Interviewer: The target is a TfoX N-terminal domain-containing protein from Paraburkholderia.

Target sequence: MDASRLEHSAALLVALRVAACRHDRIVERKVFGCPSFFVGQRMMACVYGEQIALKLPQLAVTALLETHGCTVFQPFGRRPMPRWLAFGADSPAFASLEDLFEESLSFVSELPTKE

Starting nanobody, numbered sequentially along the chain: EVQLVESGGGVVQPGGSLRLSCAASGFTLSNYNMHWVRQAPGKGPEWVSSIQPVGGNALYADSVKGRFTISRDNSKNTLYLQMNSLRPEDTALYYCARTFALDDDDGPEGVDFDYSSQGTLVTVSS

Predicted starting complex, target first:
């Protein structure tokens, strides 16, 4: 085991893979060692430590921040990523993971194509 | 396919120097914002440095300013990080990474990084 790497939850990764496997166009690869899921060239989801992070419309993130255990994703510690919601397995949001994953996929799929 | 392959990591004494290389394939490196990000043991990622496309404005985290230099050689499609005056707190896995040319969401520090290298360990210890 490489002790210098942050460990990422295997259980959360399985949960994201279950959601992702319904869609042939989603590609999994690591970014900074974090398991990450892409539609086209854009990341839509990842596992970071004991959290899932999902890219969602701003209004959805704002609404979901009222849910216990949901935060704005801050992998760099100080700079929040306002269109990214993060939560762990203990959050009620995790029970809705498949619905939130589909919302993320729909949202990211409609963002402008890179030119 | 896009790949970023690092080399140049290793063990070095405090005050020493290392040069990291990141060979890019599958894209033209000078068309993208390119970055160095590091991850100390048990910590989250920390942005280190970025270089803008063509014209090459460089940005640095305060913790490395004056000691580290990001550069690229477009003829070799390779990104570099020259690290001087190394300190024990510079010990980390170092990644090079790319963001979209159209960085319209959360900026270069966001999760819009679409590719990163495998990571190479730099250990600064006496």
């Amino acid at each position: 085991m490489d002790a210098s790497r942050l460990e990422h939850s295997a259980a959360l990764l399985v949960a994201l893979r279950v959601a992702a496997c319904r869609h042939d166009r989603i590609v999994e690869r690591k970014v900074f060692g974090c398991p990450s899921f892409f539609v086209g060239q854009r990341m839509m989801a990842c596992v970071y430590g004991e959290q899932i992070a999902l890219k969602l419309p701003q209004l959805a993130v704002t609404a979901l921040l009222e849910t216990h255990g949901c935060t704005v994703f801050q992998p760099f510690g100080r700079r929040p990523m306002p269109r990214w919601l993060a939560f762990g397995a203990d959050s009620p949001a995790f029970a809705s993971l498949e619905d939130l994953f589909e919302e993320s996929l729909s949202f990211v799929s409609e963002l402008p194509t890179k030119e | 396919e896009v790949q970023l392959v690092e080399s140049g990591g290793g063990v070095v004494q405090p005050g020493g120097s290392l040069r990291l290389s990141c060979a890019a394939s599958g894209f033209t490196l000078s068309n993208y914002n390119m970055h160095w990000v590091r991850q100390a043991p048990g910590k989250g990622p920390e942005w280190v440095s970025s270089i803008q496309p063509v014209g090459g404005n460089a940005l640095y985290a305060d913790s490395v300013k004056g000691r580290f230099t990001i550069s690229r050689d477009n003829s070799k499609n390779t990104l570099y990080l020259q690290m001087n005056s190394l300190r024990p707190e510079d010990t980390a896995l170092y990644y090079c990474a790319r963001t979209f040319a159209l960085d319209d969401d959360d900026g270069p520090e966001g999760v819009d990084f679409d590719y990163s290298s495998q990571g190479t360990l730099v250990t600064v210890s006496s």

All structures and binding effects here are computed rather than measured.

Is the prediction a gain, a loss or no change from V111I/D114W in the binder?

Designer: A large loss. In the starting design, our template, V111 rests against target M81 and the backbone of D114 hydrogen-bonds to target R29. The variant cannot be placed reliably, so contacts cannot tell us which mutation does the damage.

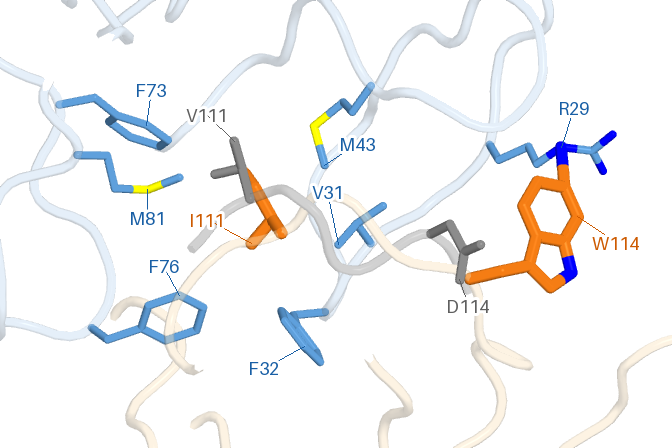
V111I/D114W near target R29 and M81, with old side chains gray, new ones orange and target residues blue. These views use one predicted model apiece and draw its polar contacts as dashes; a bond that most other predictions lack is treated as absent in the text.

Interviewer: Quick check on L102A/D104E/E109A: predicted gain, loss or wash?

Designer: A wash, so the template stays. L102 only grazes the target, and position 104 has no stable contact either way. E109A removes a salt bridge to target R79, which suggests that this pairing contributes little.

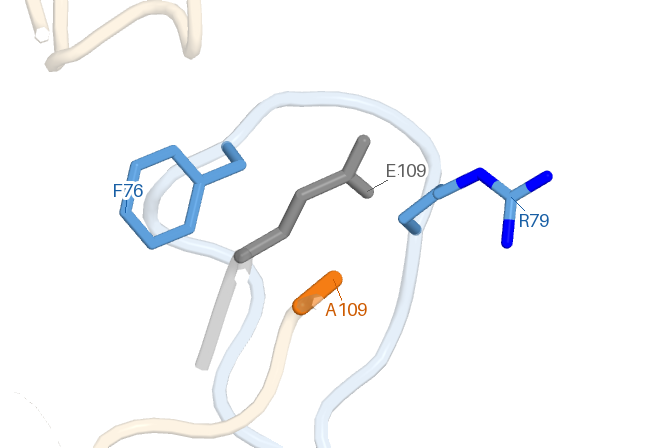
E109A beside target F76 and R79.

Interviewer: Tell me whether A101P/E109D/F113Y affects binding.

Designer: It seems to: predicted binding improves, and this becomes the template. The shorter D109 leaves target R79 for F76, Y113 keeps the aromatic contact with target F32, and position 101 still just brushes target K114. Nearby, D106 gains packing against target R83, and P108 against target F76 and M81, although D105 and D112 each lose a salt bridge. The loop may sit better overall, but no single mutation can take the credit.

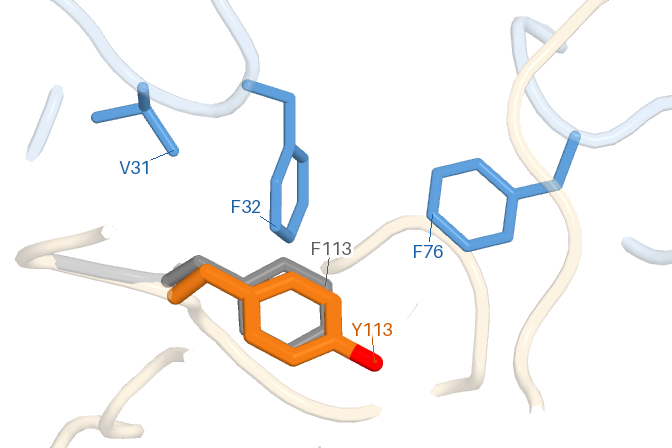
F113Y with target V31, F32 and F76.

Interviewer: Is D106I/D109E favourable or unfavourable for modelled binding?

Designer: Unfavourable. The template's D106 forms salt bridges with target K55 and R83, which isoleucine cannot do. E109 reaches target R78, but P108 loses its packing. New salt bridges appear elsewhere too, apparently without making up the difference.

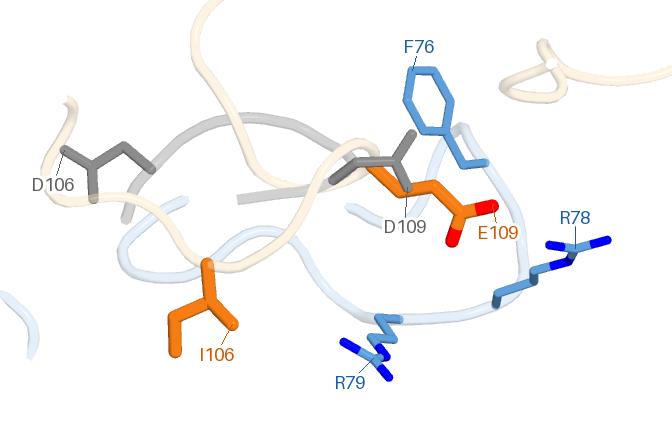
D106I/D109E near target F76, R78 and R79, with the old binder laid onto the new pose.

Interviewer: Is the predicted effect of D103E/D112E on affinity positive, negative or null?

Designer: Positive, and both mutations join the template. Neither aspartate has a stable contact, whereas E103 lies against target K114, and E112 pairs with target K55 and touches M81. Glutamate offers the same charge with one more carbon of reach, which plausibly helps. D109 also takes over from D106 as a partner for target K55.

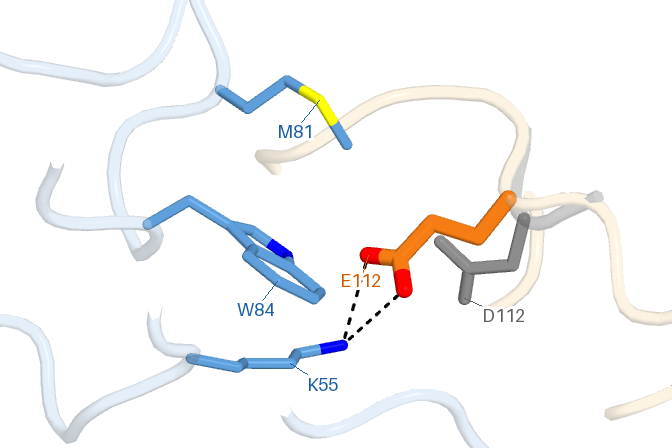
D112E with target K55, M81 and W84.

Interviewer: Would F100P/L102Y count as affinity-maturing?

Designer: No, it erodes predicted affinity. The F100 ring lies against target Q41 and K114, and proline holds neither. Y102 meets target K114 in place of leucine's contact with target R42, while D104 and D109 each lose a salt bridge. Removing the ring at 100 is a plausible cause.

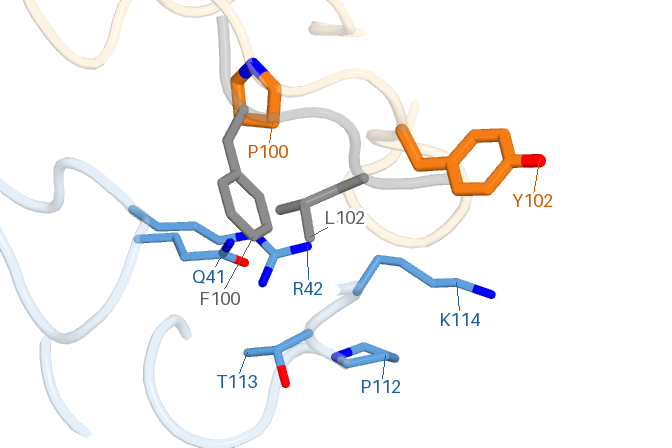
F100P/L102Y near target Q41, R42 and K114.

Interviewer: Gain, loss or no change from F100W/D109Q/E112Y?

Designer: A large predicted loss. The template's D109 bridges target K55 and R83, hydrogen-bonds to that arginine's backbone and nestles against target M81 and W84. Neutral Q109 merely skims target R79. Y112 gives up glutamate's contacts with target K55 and M81, while W100 keeps target Q41 but loses K114. Taking two acids away from a basic patch probably matters most.

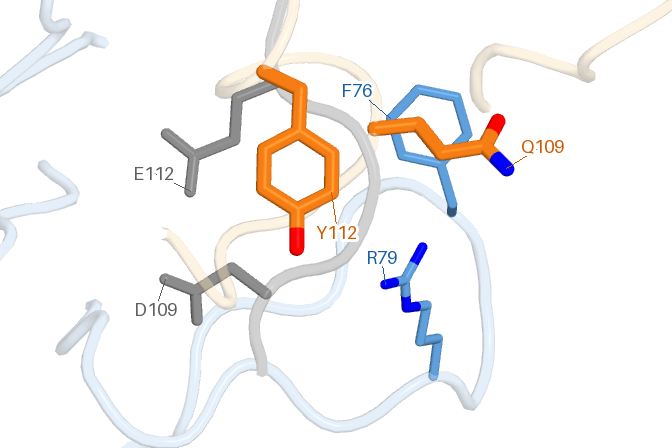
D109Q/E112Y near target F76 and R79, with the old binder overlaid on the new pose.

Interviewer: Quick check on D104Y/D109N/Y115W: gain, loss or wash?

Designer: A heavy loss in the prediction. Asparagine is about aspartate's size, yet N109 leaves the site at target K55 and R83, suggesting that charge matters there. Y104 also loses the salt bridge to target R42, and W115 still lies against target R29 but lacks tyrosine's hydrogen bond.

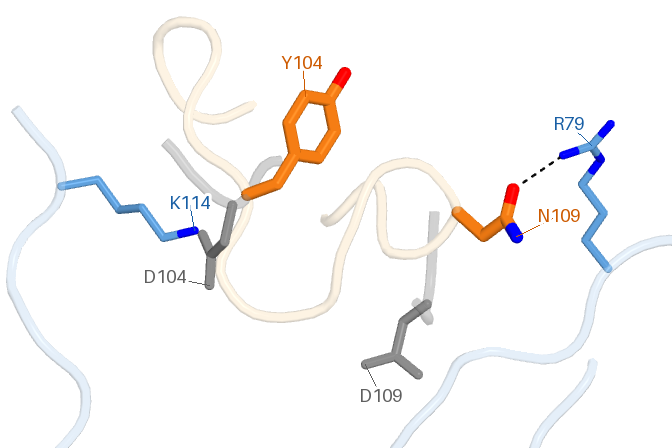
D104Y/D109N near target R79 and K114, with the old binder laid onto the new pose.

Interviewer: Tell me whether D104Y/D114L affects binding.

Designer: It seems to: predicted binding weakens sharply. Two acids go, one paired with target R42 and the other bonded through its backbone to target R29. No dependable pose emerges, so the structural cause stays open.

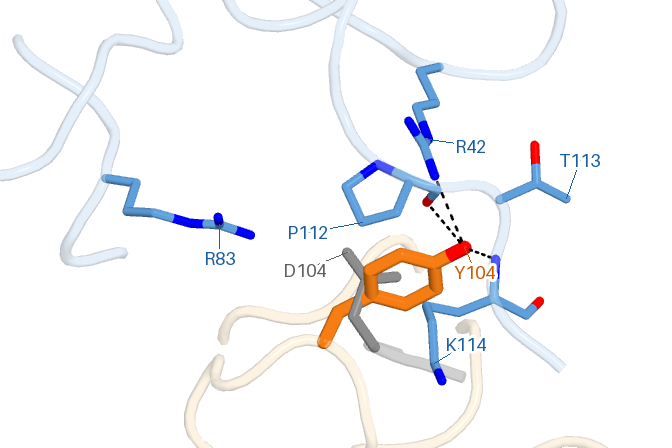
D104Y with target R42, R83 and K114.

Interviewer: State whether L102W/D104A/D109M is favourable or unfavourable.

Designer: Strongly unfavourable for predicted binding. Positions 102 and 104 both let go of target R42, and the binder shifts. M109 leaves target K55 and R83 for F32 and F76. That hydrophobic surface suits methionine, but apparently cannot replace the lost charge pairs.

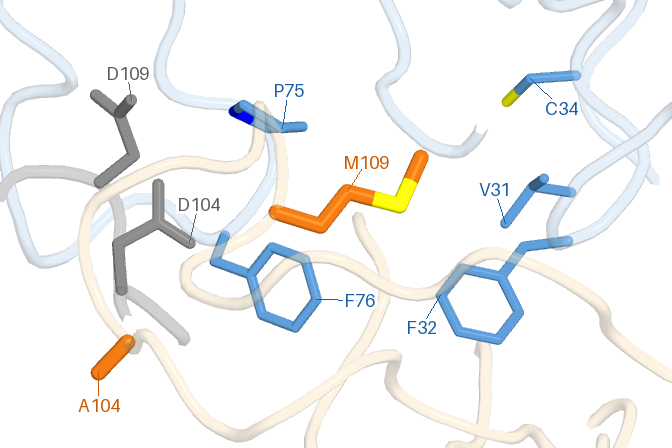
D104A/D109M near target F32, P75 and F76, with the old binder overlaid on the new pose.

Interviewer: Is the expected effect of G110A/Y113Q on affinity positive, negative or null?

Designer: Very negative. In the template, G110 hardly meets target R79, while Y113 sits against target F32 and F76. Glutamine removes an aromatic ring and alanine restricts a flexible backbone. Either could hurt, but without a reliable pose that is conjecture.

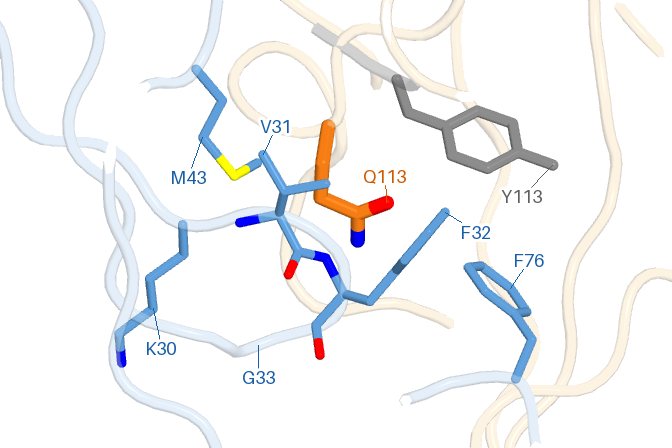
Y113Q near target F32 and F76, with the variant laid onto the earlier design's pose.

Interviewer: Would L102S/P108G be considered affinity-maturing?

Designer: No, predicted affinity stays about flat, and the template is kept. S102 gives up leucine's contact with target R42, and G108 loses proline's packing against target P82 and R83. Those contacts may be dispensable, or a new salt bridge from D105 to target R42 may compensate.

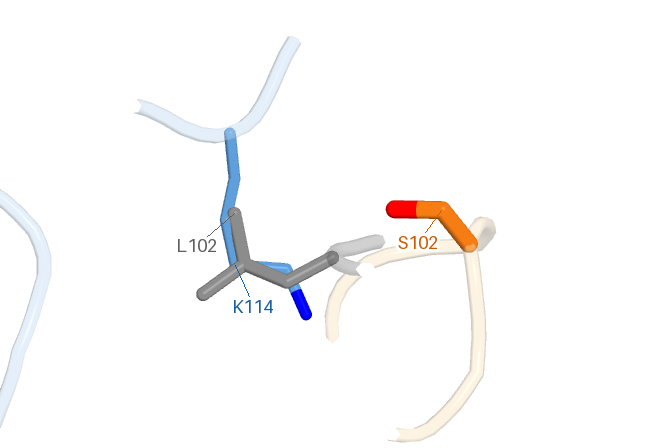
L102S beside target K114, with the old binder laid onto the new pose.

Interviewer: Gain, loss or no change from D104W/D114T?

Designer: A predicted loss. W104 drops the salt bridge to target R42 and finds no lasting replacement, while L102, E103 and P108 each lose a contact. T114 keeps the hydrogen bond to target R29, as a backbone bond allows. The cost may lie in the disturbed loop, though the mutations cannot be separated.

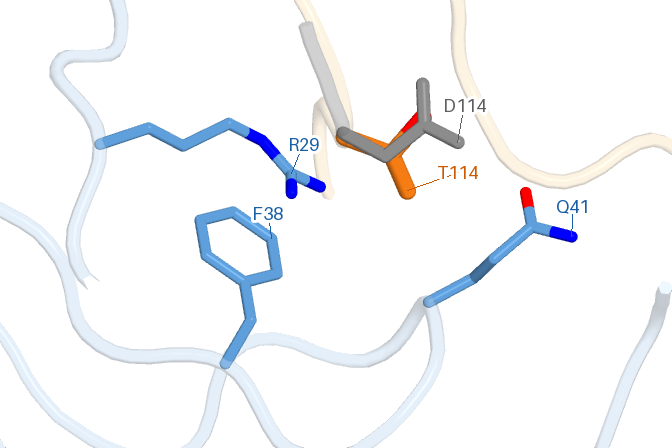
D114T with target R29, F38 and Q41.

Interviewer: Quick check on L102D/E103D/G110N: predicted gain, loss or wash?

Designer: Loss. D102 lacks leucine's packing against target R42, and the shorter D103 no longer reaches target K114. N110 gains contact with target P82, but neighbouring D109 loses target K55 and M81, possibly because replacing glycine reshapes the loop.

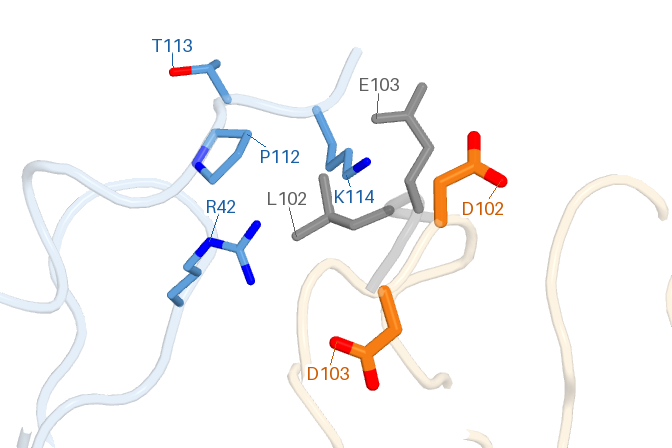
L102D/E103D near target R42 and K114.

Interviewer: Does E103R/Y115E affect how the binder binds?

Designer: It seems to: modelled binding is much weaker. R103 loses contact with target K114, as like charges might. E115 forms a salt bridge with target R29, yet the binder shifts and L93, L102 and P108 lose packing. One attractive new pair does not guarantee a better interface.

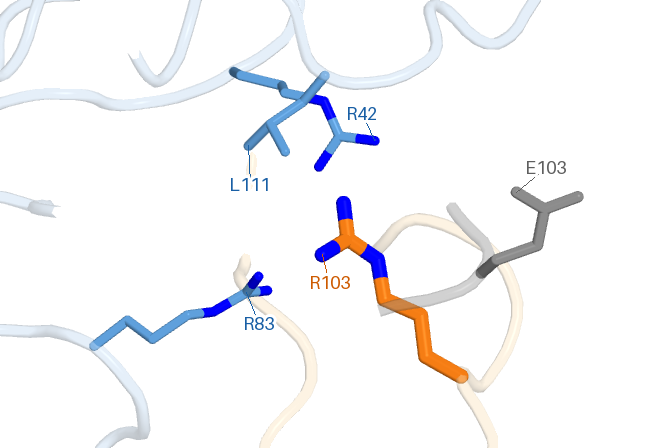
E103R near target R42, R83 and L111, with the old binder overlaid on the new pose.

Interviewer: Is F100W/L102N favourable or unfavourable for predicted binding?

Designer: Favourable, and it becomes the template. W100 keeps phenylalanine's contacts with target Q41 and K114 and extends to target E115. N102 leaves target R42 and only brushes E115, while E103 loses target K114 and D104 its bridge to target R42. The larger ring may outweigh these losses, though N102 could contribute. W100 also appeared in the poor variant with D109Q/E112Y, which points suspicion at those two mutations.

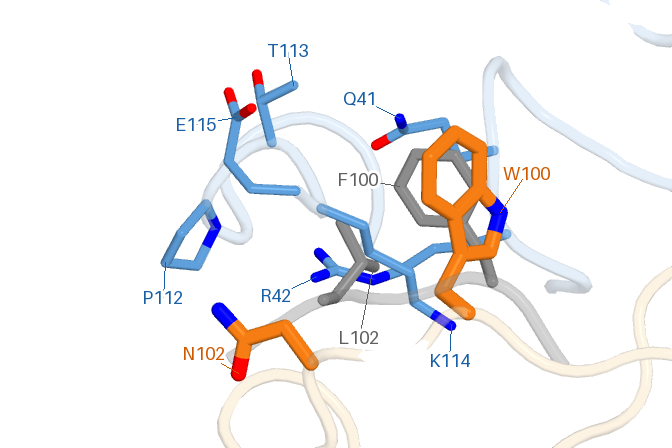
F100W/L102N with target Q41, R42, K114 and E115.

Interviewer: Is the computed effect of P101N/D114E/Y115D on affinity positive, negative or null?

Designer: Strongly negative. D115 scarcely reaches target R29, losing tyrosine's packing and hydrogen bond, and N101 loses a faint contact with target E115. E114 keeps its backbone bond and adds a salt bridge to target K114, but the binder moves and D109 parts from target K55. Losing the tyrosine ring or proline's rigidity could underlie the shift.

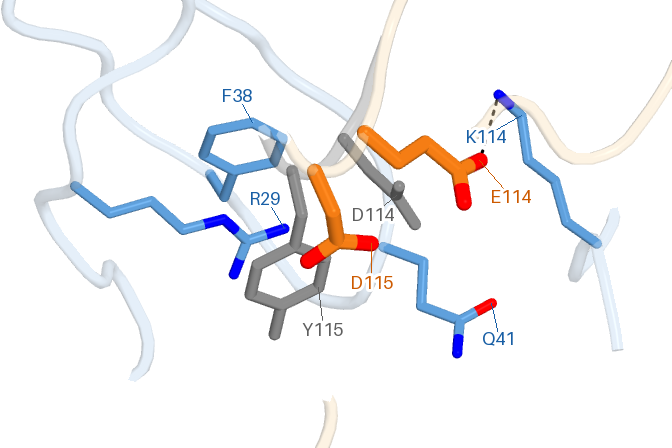
D114E/Y115D near target R29, Q41 and K114.

Interviewer: Which design comes out best overall?

Designer: The one carrying A101P/E109D/F113Y, D103E/D112E and F100W/L102N. It is predicted to bind far better than the start, with a confidently modelled interface.

Final sequence: EVQLVESGGGVVQPGGSLRLSCAASGFTLSNYNMHWVRQAPGKGPEWVSSIQPVGGNALYADSVKGRFTISRDNSKNTLYLQMNSLRPEDTALYYCARTWPNEDDDGPDGVEYDYSSQGTLVTVSS

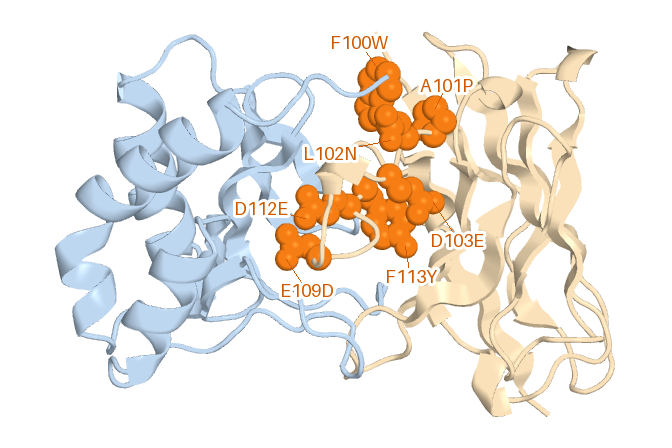
The whole final complex, with the target pale blue, the binder pale orange and side chains that differ from the start as orange spheres.

Interviewer: What does this target want from a binder?

Designer: The predictions favour acids facing its basic patch: aspartate at binder 109 for target K55 and R83, and glutamate at 112 for target K55, both lying against target M81. They also favour aromatics, with tryptophan at 100 against target Q41, K114 and E115, tyrosine at 113 against target F32 and F76, and tyrosine at 115 against target R29.

Unchanged binder residues complete the interface. V37, Y95, A97 and S116 surround target F32, and P45 meets target Y48, P75 and F76. D105 pairs with target R42, while P41, L93 and Q118 hold target S4 and R5.

The predictions argue against removing the acids at 109 and 112 once they engage the patch, or the rings at 100, 113 and 115. Every variant replacing G110, D114 or Y115 also fares worse. Position 102 is more forgiving, accepting alanine, serine or asparagine, though aromatics and aspartate there appear only in losing variants. Because the mutations always come in groups, each of these preferences is an inference.